The target is an HTH cro/C1-type domain-containing protein from Pseudomonadota.

Target sequence: MTSRNLRLFGLHLAWLRKQRGWSQETLSLESGLSRSYLSGIESGKRNLALANICRLAETLAVPTPEMLDFSRHDASQLQVEQSRAPFGNRQRAAIEATVRHMAELTEPELNLVAAVARALAGKGSFRPSLTHATNAAPDAVGDNKD

Starting antibody Fv, numbered sequentially along each chain: VH: QVQLQESGPGLVKPSETLSLTCTVSGFSVSDYNLHWVRQAPGKGLEWLGVIFGDGFTLYNTPFTSRLTISVDTSKNQFSLKLSSVTAADTAVYYCARQSHIEIDHWGQGTLVTVSS VL: EIVLTQSPDFQSVTPKEKVTITCRASQSVAKFLHWYQQKPDQSPKLLIKHTSELASGIPSRFSGSGSGTDFTLTINSLEAEDAATYYCQQAFPLPYTFGQGTKLEIK

A model of the two together, with the target as the first chain:
Amino acid sequence: MTSRNLRLFGLHLAWLRKQRGWSQETLSLESGLSRSYLSGIESGKRNLALANICRLAETLAVPTPEMLDFSRHDASQLQVEQSRAPFGNRQRAAIEATVRHMAELTEPELNLVAAVARALAGKGSFRPSLTHATNAAPDAVGDNKD
Amino acid sequence: QVQLQESGPGLVKPSETLSLTCTVSGFSVSDYNLHWVRQAPGKGLEWLGVIFGDGFTLYNTPFTSRLTISVDTSKNQFSLKLSSVTAADTAVYYCARQSHIEIDHWGQGTLVTVSS
Amino acid sequence: EIVLTQSPDFQSVTPKEKVTITCRASQSVAKFLHWYQQKPDQSPKLLIKHTSELASGIPSRFSGSGSGTDFTLTINSLEAEDAATYYCQQAFPLPYTFGQGTKLEIK
């Protein structure tokens, strides 16, 4: 996992835990993982093995793939999408220019731009791998990037 | 030895803000997730929201625009404010403590009537 | 939101008899189902946590069972002090929701 993915996973784990009304202490007791280990994961400071991801999924009673579905935490940023690597220099420049203009928009105008971007990406030219429930809920979902 | 006690006005006028305080003893408000639940006369229980030990709050969907839950660690209290009340908000209001997953202790409840 | 439907709504019962109350969830709540007892003019009291674990100080005549969507509270030998309203509550996920209640009376 990259440092960004560790941060996103940690935010997602905290979100899943809080959606059950659980403290970190409760998750520690129910999973058998130490409180300090979980705190390190949630703060993005600690990597974890697949076995522990599966254990957390079992403890939270969620499907294992949902543990890696942290796109809702990406979709909550209406700020600059700083995607590296997937874009060439020309594409990155266009994205940065577009983001500069977004600072001047009202919230309704930003929502419109987001809807247009989703529609264009849904035509299969930009994001073929991210097509699930993310568009319908506060939960949009994404690709691992360097 | 664990105790929770609700306090506040028993009568609130429509359109005003309902304000309640829960005073706790036998534990620190910062160590537990703390809930508000209400029960309209002759009706069932309705969960309103929770404040986590770290101050994070989650509210039941119908109340997200009207409800505020806050904590005062120095007084070992947490509170509820519900704005723009109507007769539908008439209920017994309970504060409650969550142990691990379950709510293990409840206050005695306080009736709040919303009437002109 | 998860709807919990209890059955029956009301039951009048002779002391020493066995009482069964059911709770059905609109979708799976796994094991995260709790039972509360509420006597008239009192706050709710935790009876059963996590489907089947007795809360501290609760008599062994109370028991809970079930999983997923179907849950049962059983009182094996009803005592007069058990006259109350009983609620199931799910804790998976928020918002927590309660059943509509089952009122038990003693004949």

All structures and binding outcomes described here are predicted by computation, and none comes from an experiment.

The first trial makes the heavy-chain replacement F56H in CDR-H2, where the phenylalanine rests against target K18. The variant ranks worse than the starting design, which remains the template. The modelled complex is too uncertain to assign new contacts, but a smaller, more polar ring may cover the hydrocarbon part of the lysine less well.

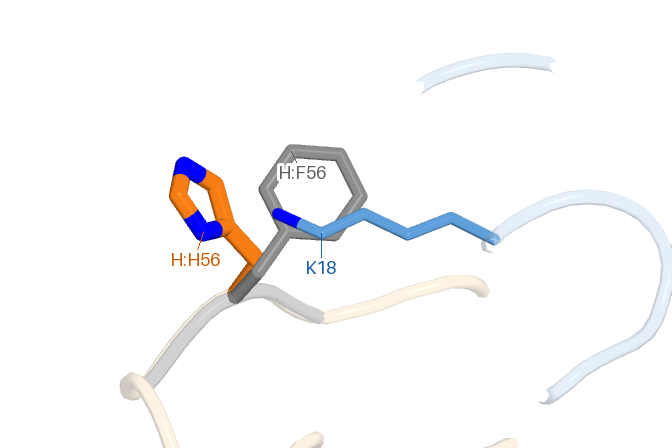
Heavy-chain F56H is laid onto the template's pose, with the old side chain in gray, the new one in orange and target K18 in blue. Each close-up shows one of several predicted models, with close polar atoms joined by dashes; only those that persist from model to model count as bonds in the text.

At the same position, heavy-chain F56R exchanges the ring lying on target K18 for a long, positively charged side chain. It comes out far behind in the prediction. No reliable pose emerges, although repulsion between the arginine and the lysine is a plausible cause.

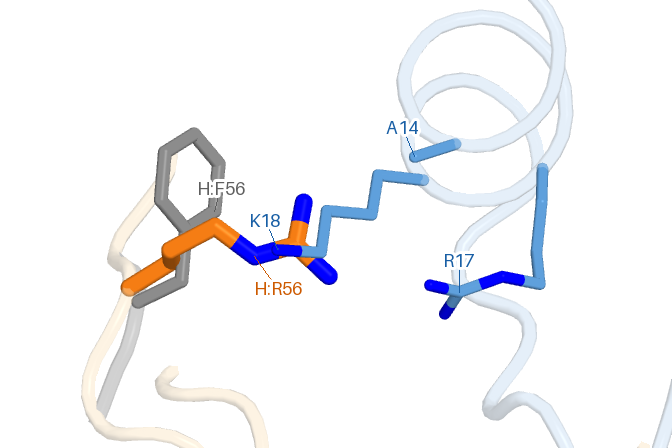
Heavy-chain F56R is superposed on the template's pose beside target A14, R17 and K18.

Light-chain L94, in CDR-L3, touches target G21 and forms a hydrogen bond with target Q19 from backbone to backbone. The predicted effect of replacing it with tyrosine, L94Y, is negative, and the variant cannot be placed with confidence. Tyrosine offers the same backbone groups, so the difficulty probably lies in fitting its bulky ring where the two chains approach closely.

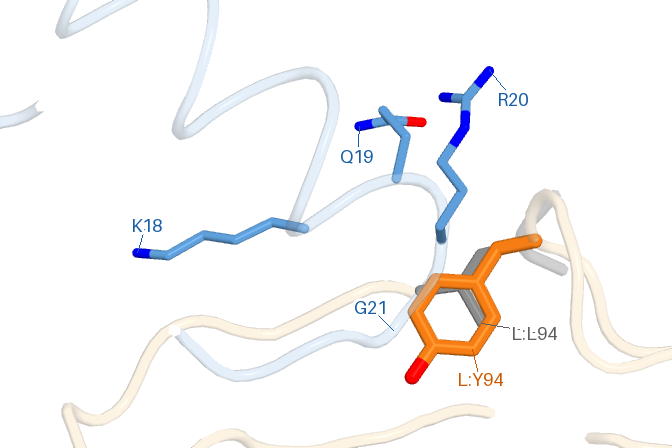
Light-chain L94Y is shown with target K18, Q19, R20 and G21.

Heavy-chain F52I puts a branched aliphatic side chain in place of the CDR-H2 ring that lies against target K18 and G21. This variant ranks far worse, and its pose is uncertain. Because glycine leaves the target backbone exposed, a flat aromatic face may fit here in a way that isoleucine cannot, hydrophobic though it is.

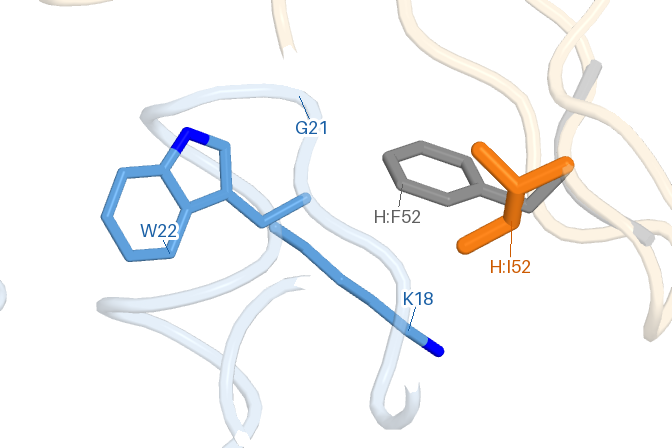
Heavy-chain F52I is laid onto the template's pose near target K18, G21 and W22.

Also in CDR-H2, heavy-chain D54Y replaces an aspartate that forms a salt bridge with target K18. The predicted effect is strongly negative, and the starting design is still the template. There is no dependable pose to inspect, but tyrosine cannot supply a negative charge to this basic part of the target, and its size may add to the cost.

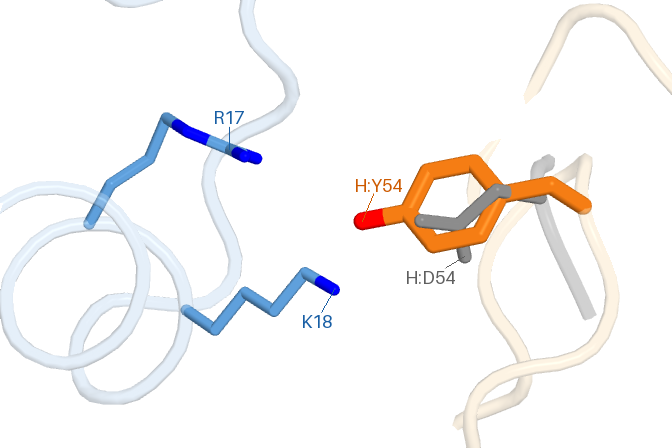
Heavy-chain D54Y is overlaid on the template's pose with target R17 and K18.

The light-chain replacement F32Y adds a hydroxyl to a CDR-L1 ring that sits against target W22. It comes out ahead in the prediction and becomes the template. The tyrosine keeps the tryptophan contact and gains a hydrogen bond to target E30, which suggests that the site suits an aromatic ring with a polar tip. The pose also shifts: light-chain L94 gains contact with target R20, while light-chain Y96 loses its hydrogen bond to that residue's backbone. The new bond may therefore be only part of the explanation.

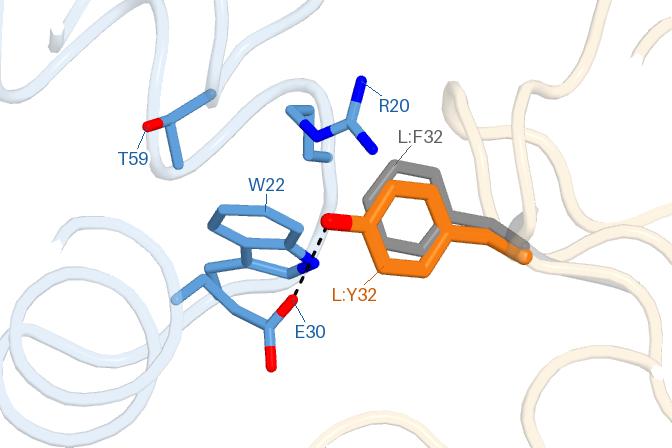
Light-chain F32Y is shown with target R20, W22, E30 and T59, the earlier binder being laid onto the new pose.

On this template, heavy-chain L58Y enlarges a CDR-H2 residue that only grazes target K18 and Q19. The ranking is essentially unchanged, so leucine stays. The tyrosine makes just a glancing contact with target Q19. As the complex adjusts, light-chain Y96 meets target R20 and recovers its hydrogen bond to that backbone, while light-chain F92 loses contact with target L60. These changes may roughly cancel.

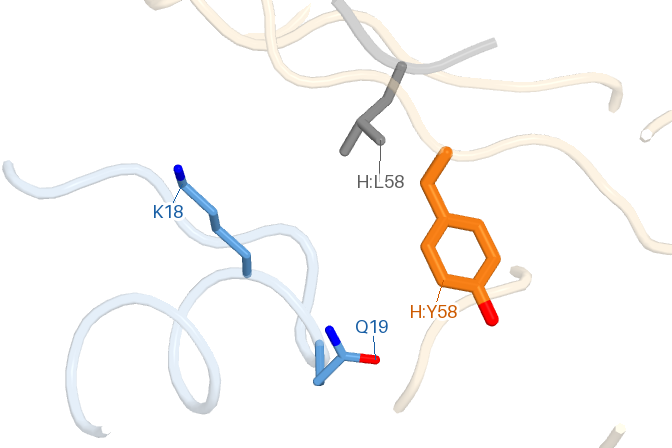
Heavy-chain L58Y is shown beside target K18 and Q19.

Heavy-chain F56D places a small acidic residue where the phenylalanine leans on target K18. The variant ranks better, and the replacement is carried forward. In a shifted pose, the aspartate still lies against the lysine and now forms a salt bridge with it, as heavy-chain D54 does. Charge offers a consistent reading of this position: an acid complements the lysine, arginine opposes it, and histidine gives up some of phenylalanine's nonpolar surface with no negative charge in return.

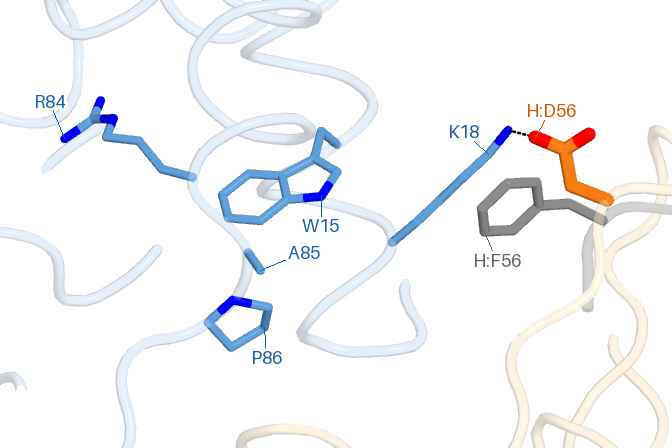
Heavy-chain F56D is shown among target W15, K18, R84, A85 and P86.

In CDR-H3, heavy-chain I101T substitutes a smaller, more polar residue for an isoleucine in contact with target W22, T26 and E30. The predicted effect is positive, and threonine enters the template. The pose moves, leaving the new side chain only brushing target W22 and T26. Its own contacts do not explain the gain, though reduced bulk may allow neighbouring residues to settle more favorably.

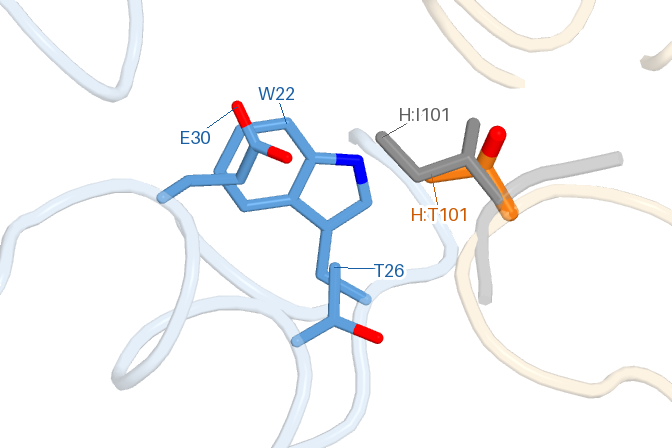
Heavy-chain I101T is shown with target W22, T26 and E30.

Heavy-chain F52Y adds a hydroxyl to the ring covering target K18 and G21. It comes out about level with the template and is not retained. With some movement of the pose, tyrosine preserves both contacts and adds a hydrogen bond to the backbone of target K18. Taken with the isoleucine result, this points to the aromatic ring as the feature that matters. The extra bond may do no more than repay the cost of removing the hydroxyl from water.

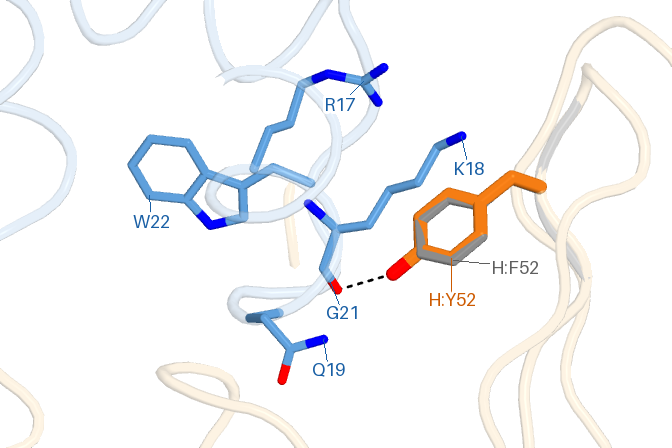
Heavy-chain F52Y appears with target R17, K18, Q19, G21 and W22, with the earlier binder superposed on the new pose.

The next trial, heavy-chain N33F, concerns a CDR-H1 asparagine that forms a hydrogen bond to the backbone of target G21. The variant falls far behind in the prediction. Phenylalanine lies against target G21, W22 and S23, but the hydrogen bond is gone and the pose changes. Heavy-chain F52 loses contact with target G21, and heavy-chain D56 and L58 no longer rest against target K18. The large ring appears to gain its own contacts at the expense of those made by CDR-H2.

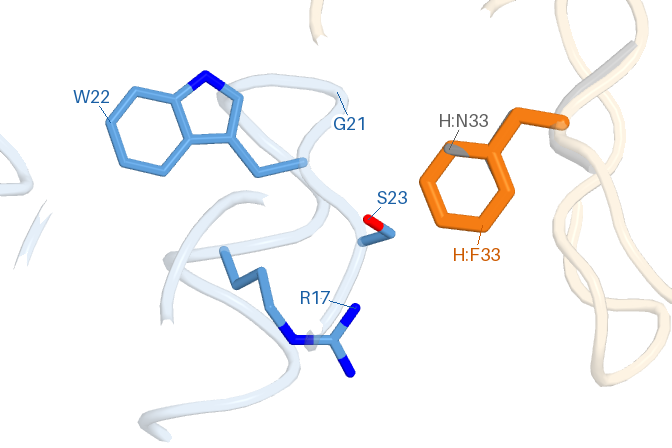
Heavy-chain N33F is shown near target R17, G21, W22 and S23, with the earlier binder laid onto the new pose.

Heavy-chain N33Q lengthens the same side chain, the partner of the target G21 backbone, by one methylene group. The predicted effect is neutral, and the template keeps asparagine. Glutamine maintains the hydrogen bond in an adjusted pose and also touches target S23. The position thus seems to tolerate some extra length, provided that an amide can still reach the backbone.

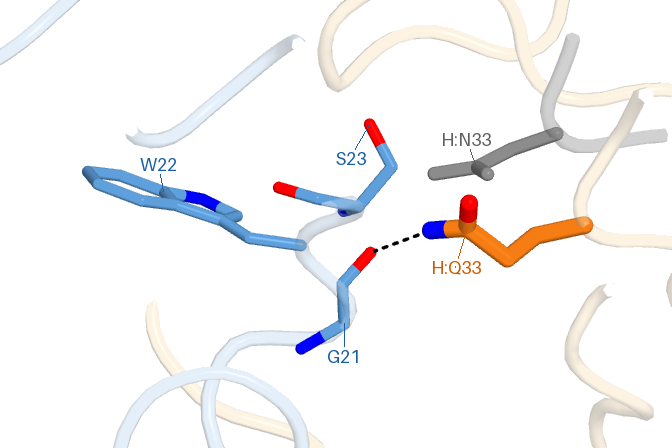
Heavy-chain N33Q is shown with target G21, W22 and S23.

Light-chain L94D introduces a charge at the CDR-L3 leucine, which in the current template touches target Q19 and G21 and retains its backbone hydrogen bond with Q19. The variant ranks far worse. The pose shifts, aspartate makes no persistent contact with the target, and heavy-chain L58 parts from target K18. A carboxylate is probably costly to bury here. Since tyrosine also ranks below leucine, a nonpolar side chain of moderate size may be what holds the backbones in position to pair.

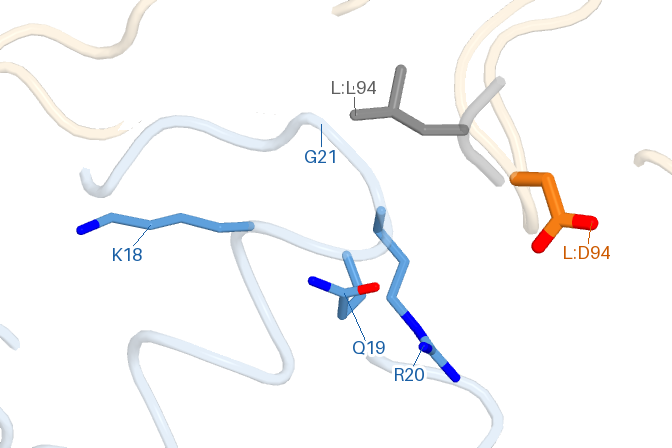
Light-chain L94D is shown beside target K18, Q19, R20 and G21.

Heavy-chain T101Q extends the CDR-H3 residue that lightly touches target W22 and T26. The predicted effect is large and negative. Glutamine makes fuller contact with both residues and forms a hydrogen bond to target E30, but in the altered pose heavy-chain H100 loses its own bond to that glutamate. The longer side chain may displace a better-placed neighbour. Threonine outranks both isoleucine and glutamine while touching the target least, so more contact at one position need not improve the whole interface.

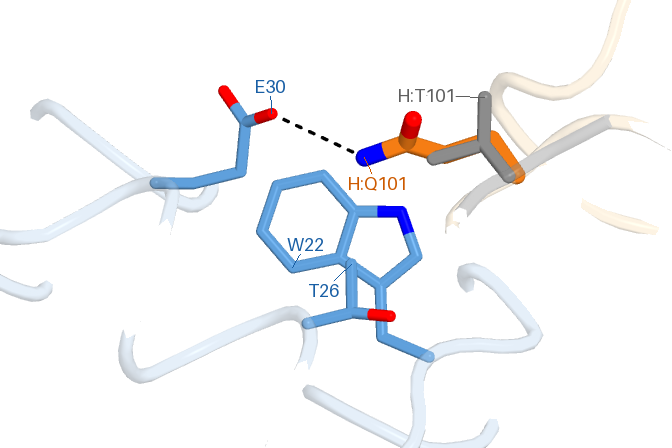
Heavy-chain T101Q appears with target W22, T26 and E30, with the earlier binder overlaid on the new pose.

Light-chain Y32R replaces the CDR-L1 tyrosine, which now lies against target W22 and E30 and donates a hydrogen bond to the latter. This variant comes out far behind in the prediction, with no trustworthy pose. Arginine could in principle pair with the glutamate, but it lacks the ring that both phenylalanine and tyrosine present to the tryptophan. Light-chain K31 also already supplies a positive charge to target E30, so a second may offer little.

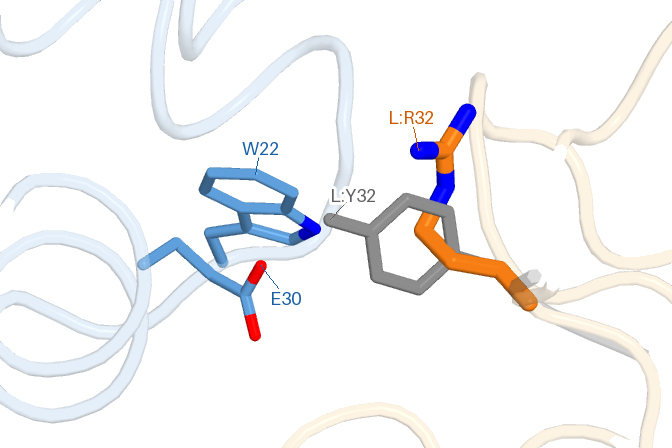
Light-chain Y32R is laid onto the template's pose next to target W22 and E30.

Heavy-chain D54E lengthens the CDR-H2 acid at position 54, which forms a salt bridge with target K18. It ranks about the same as the template, and aspartate is kept. In a shifted pose, the glutamate pairs with target R17 instead and comes close to the like charge of target E42. Set beside the tyrosine result, this suggests that a negative charge near these basic residues matters more than which of them it engages.

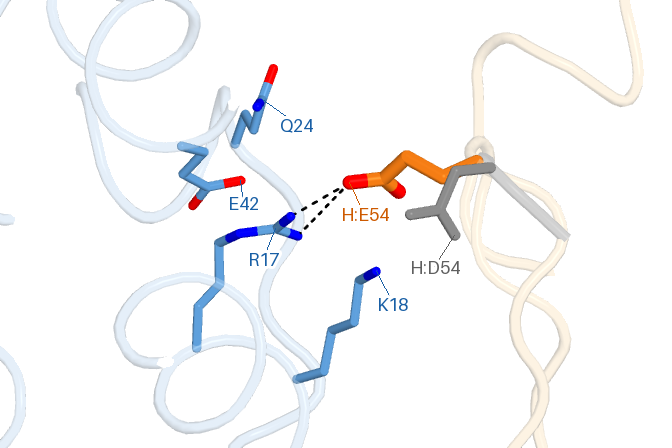
Heavy-chain D54E is shown with target R17, K18, Q24 and E42.

The best design of the series carries light-chain F32Y with heavy-chain F56D and I101T. It ranks far better than the starting design, and its interface is predicted with confidence.

Final sequence: VH: QVQLQESGPGLVKPSETLSLTCTVSGFSVSDYNLHWVRQAPGKGLEWLGVIFGDGDTLYNTPFTSRLTISVDTSKNQFSLKLSSVTAADTAVYYCARQSHTEIDHWGQGTLVTVSS VL: EIVLTQSPDFQSVTPKEKVTITCRASQSVAKYLHWYQQKPDQSPKLLIKHTSELASGIPSRFSGSGSGTDFTLTINSLEAEDAATYYCQQAFPLPYTFGQGTKLEIK

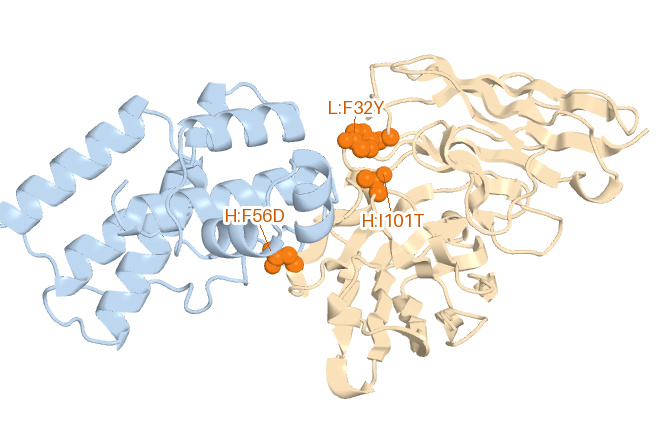
The whole final complex is shown with the target in pale blue, the binder in pale orange and the side chains that differ from the start as orange spheres.

The predictions favor a binder that fits closely around the target loop at G21 and W22 and complements the charges on the flanking helices. Near target K18, they favor acids at heavy-chain positions 54 and 56, with phenylalanine or tyrosine at heavy-chain position 52. The backbone of target G21 takes hydrogen bonds from heavy-chain Q98 and from an amide at heavy-chain position 33. Light-chain L94 pairs with the backbone of target Q19 and provides a moderately sized nonpolar side chain, while light-chain F92 and P93, which are not varied here, cover target R20.

At target W22 and E30, the preferred residue is tyrosine at light-chain position 32, which combines ring contact with a hydrogen bond. Light-chain K31 and heavy-chain H100 also engage the glutamate, and a small threonine is favored at heavy-chain position 101. On the heavy chain, the predictions argue against arginine or histidine at 56, loss of the acid at 54 or the ring at 52, a bulky hydrophobe at 33 and a long side chain at 101. On the light chain, they disfavor arginine at 32 and either an acid or a large ring at 94.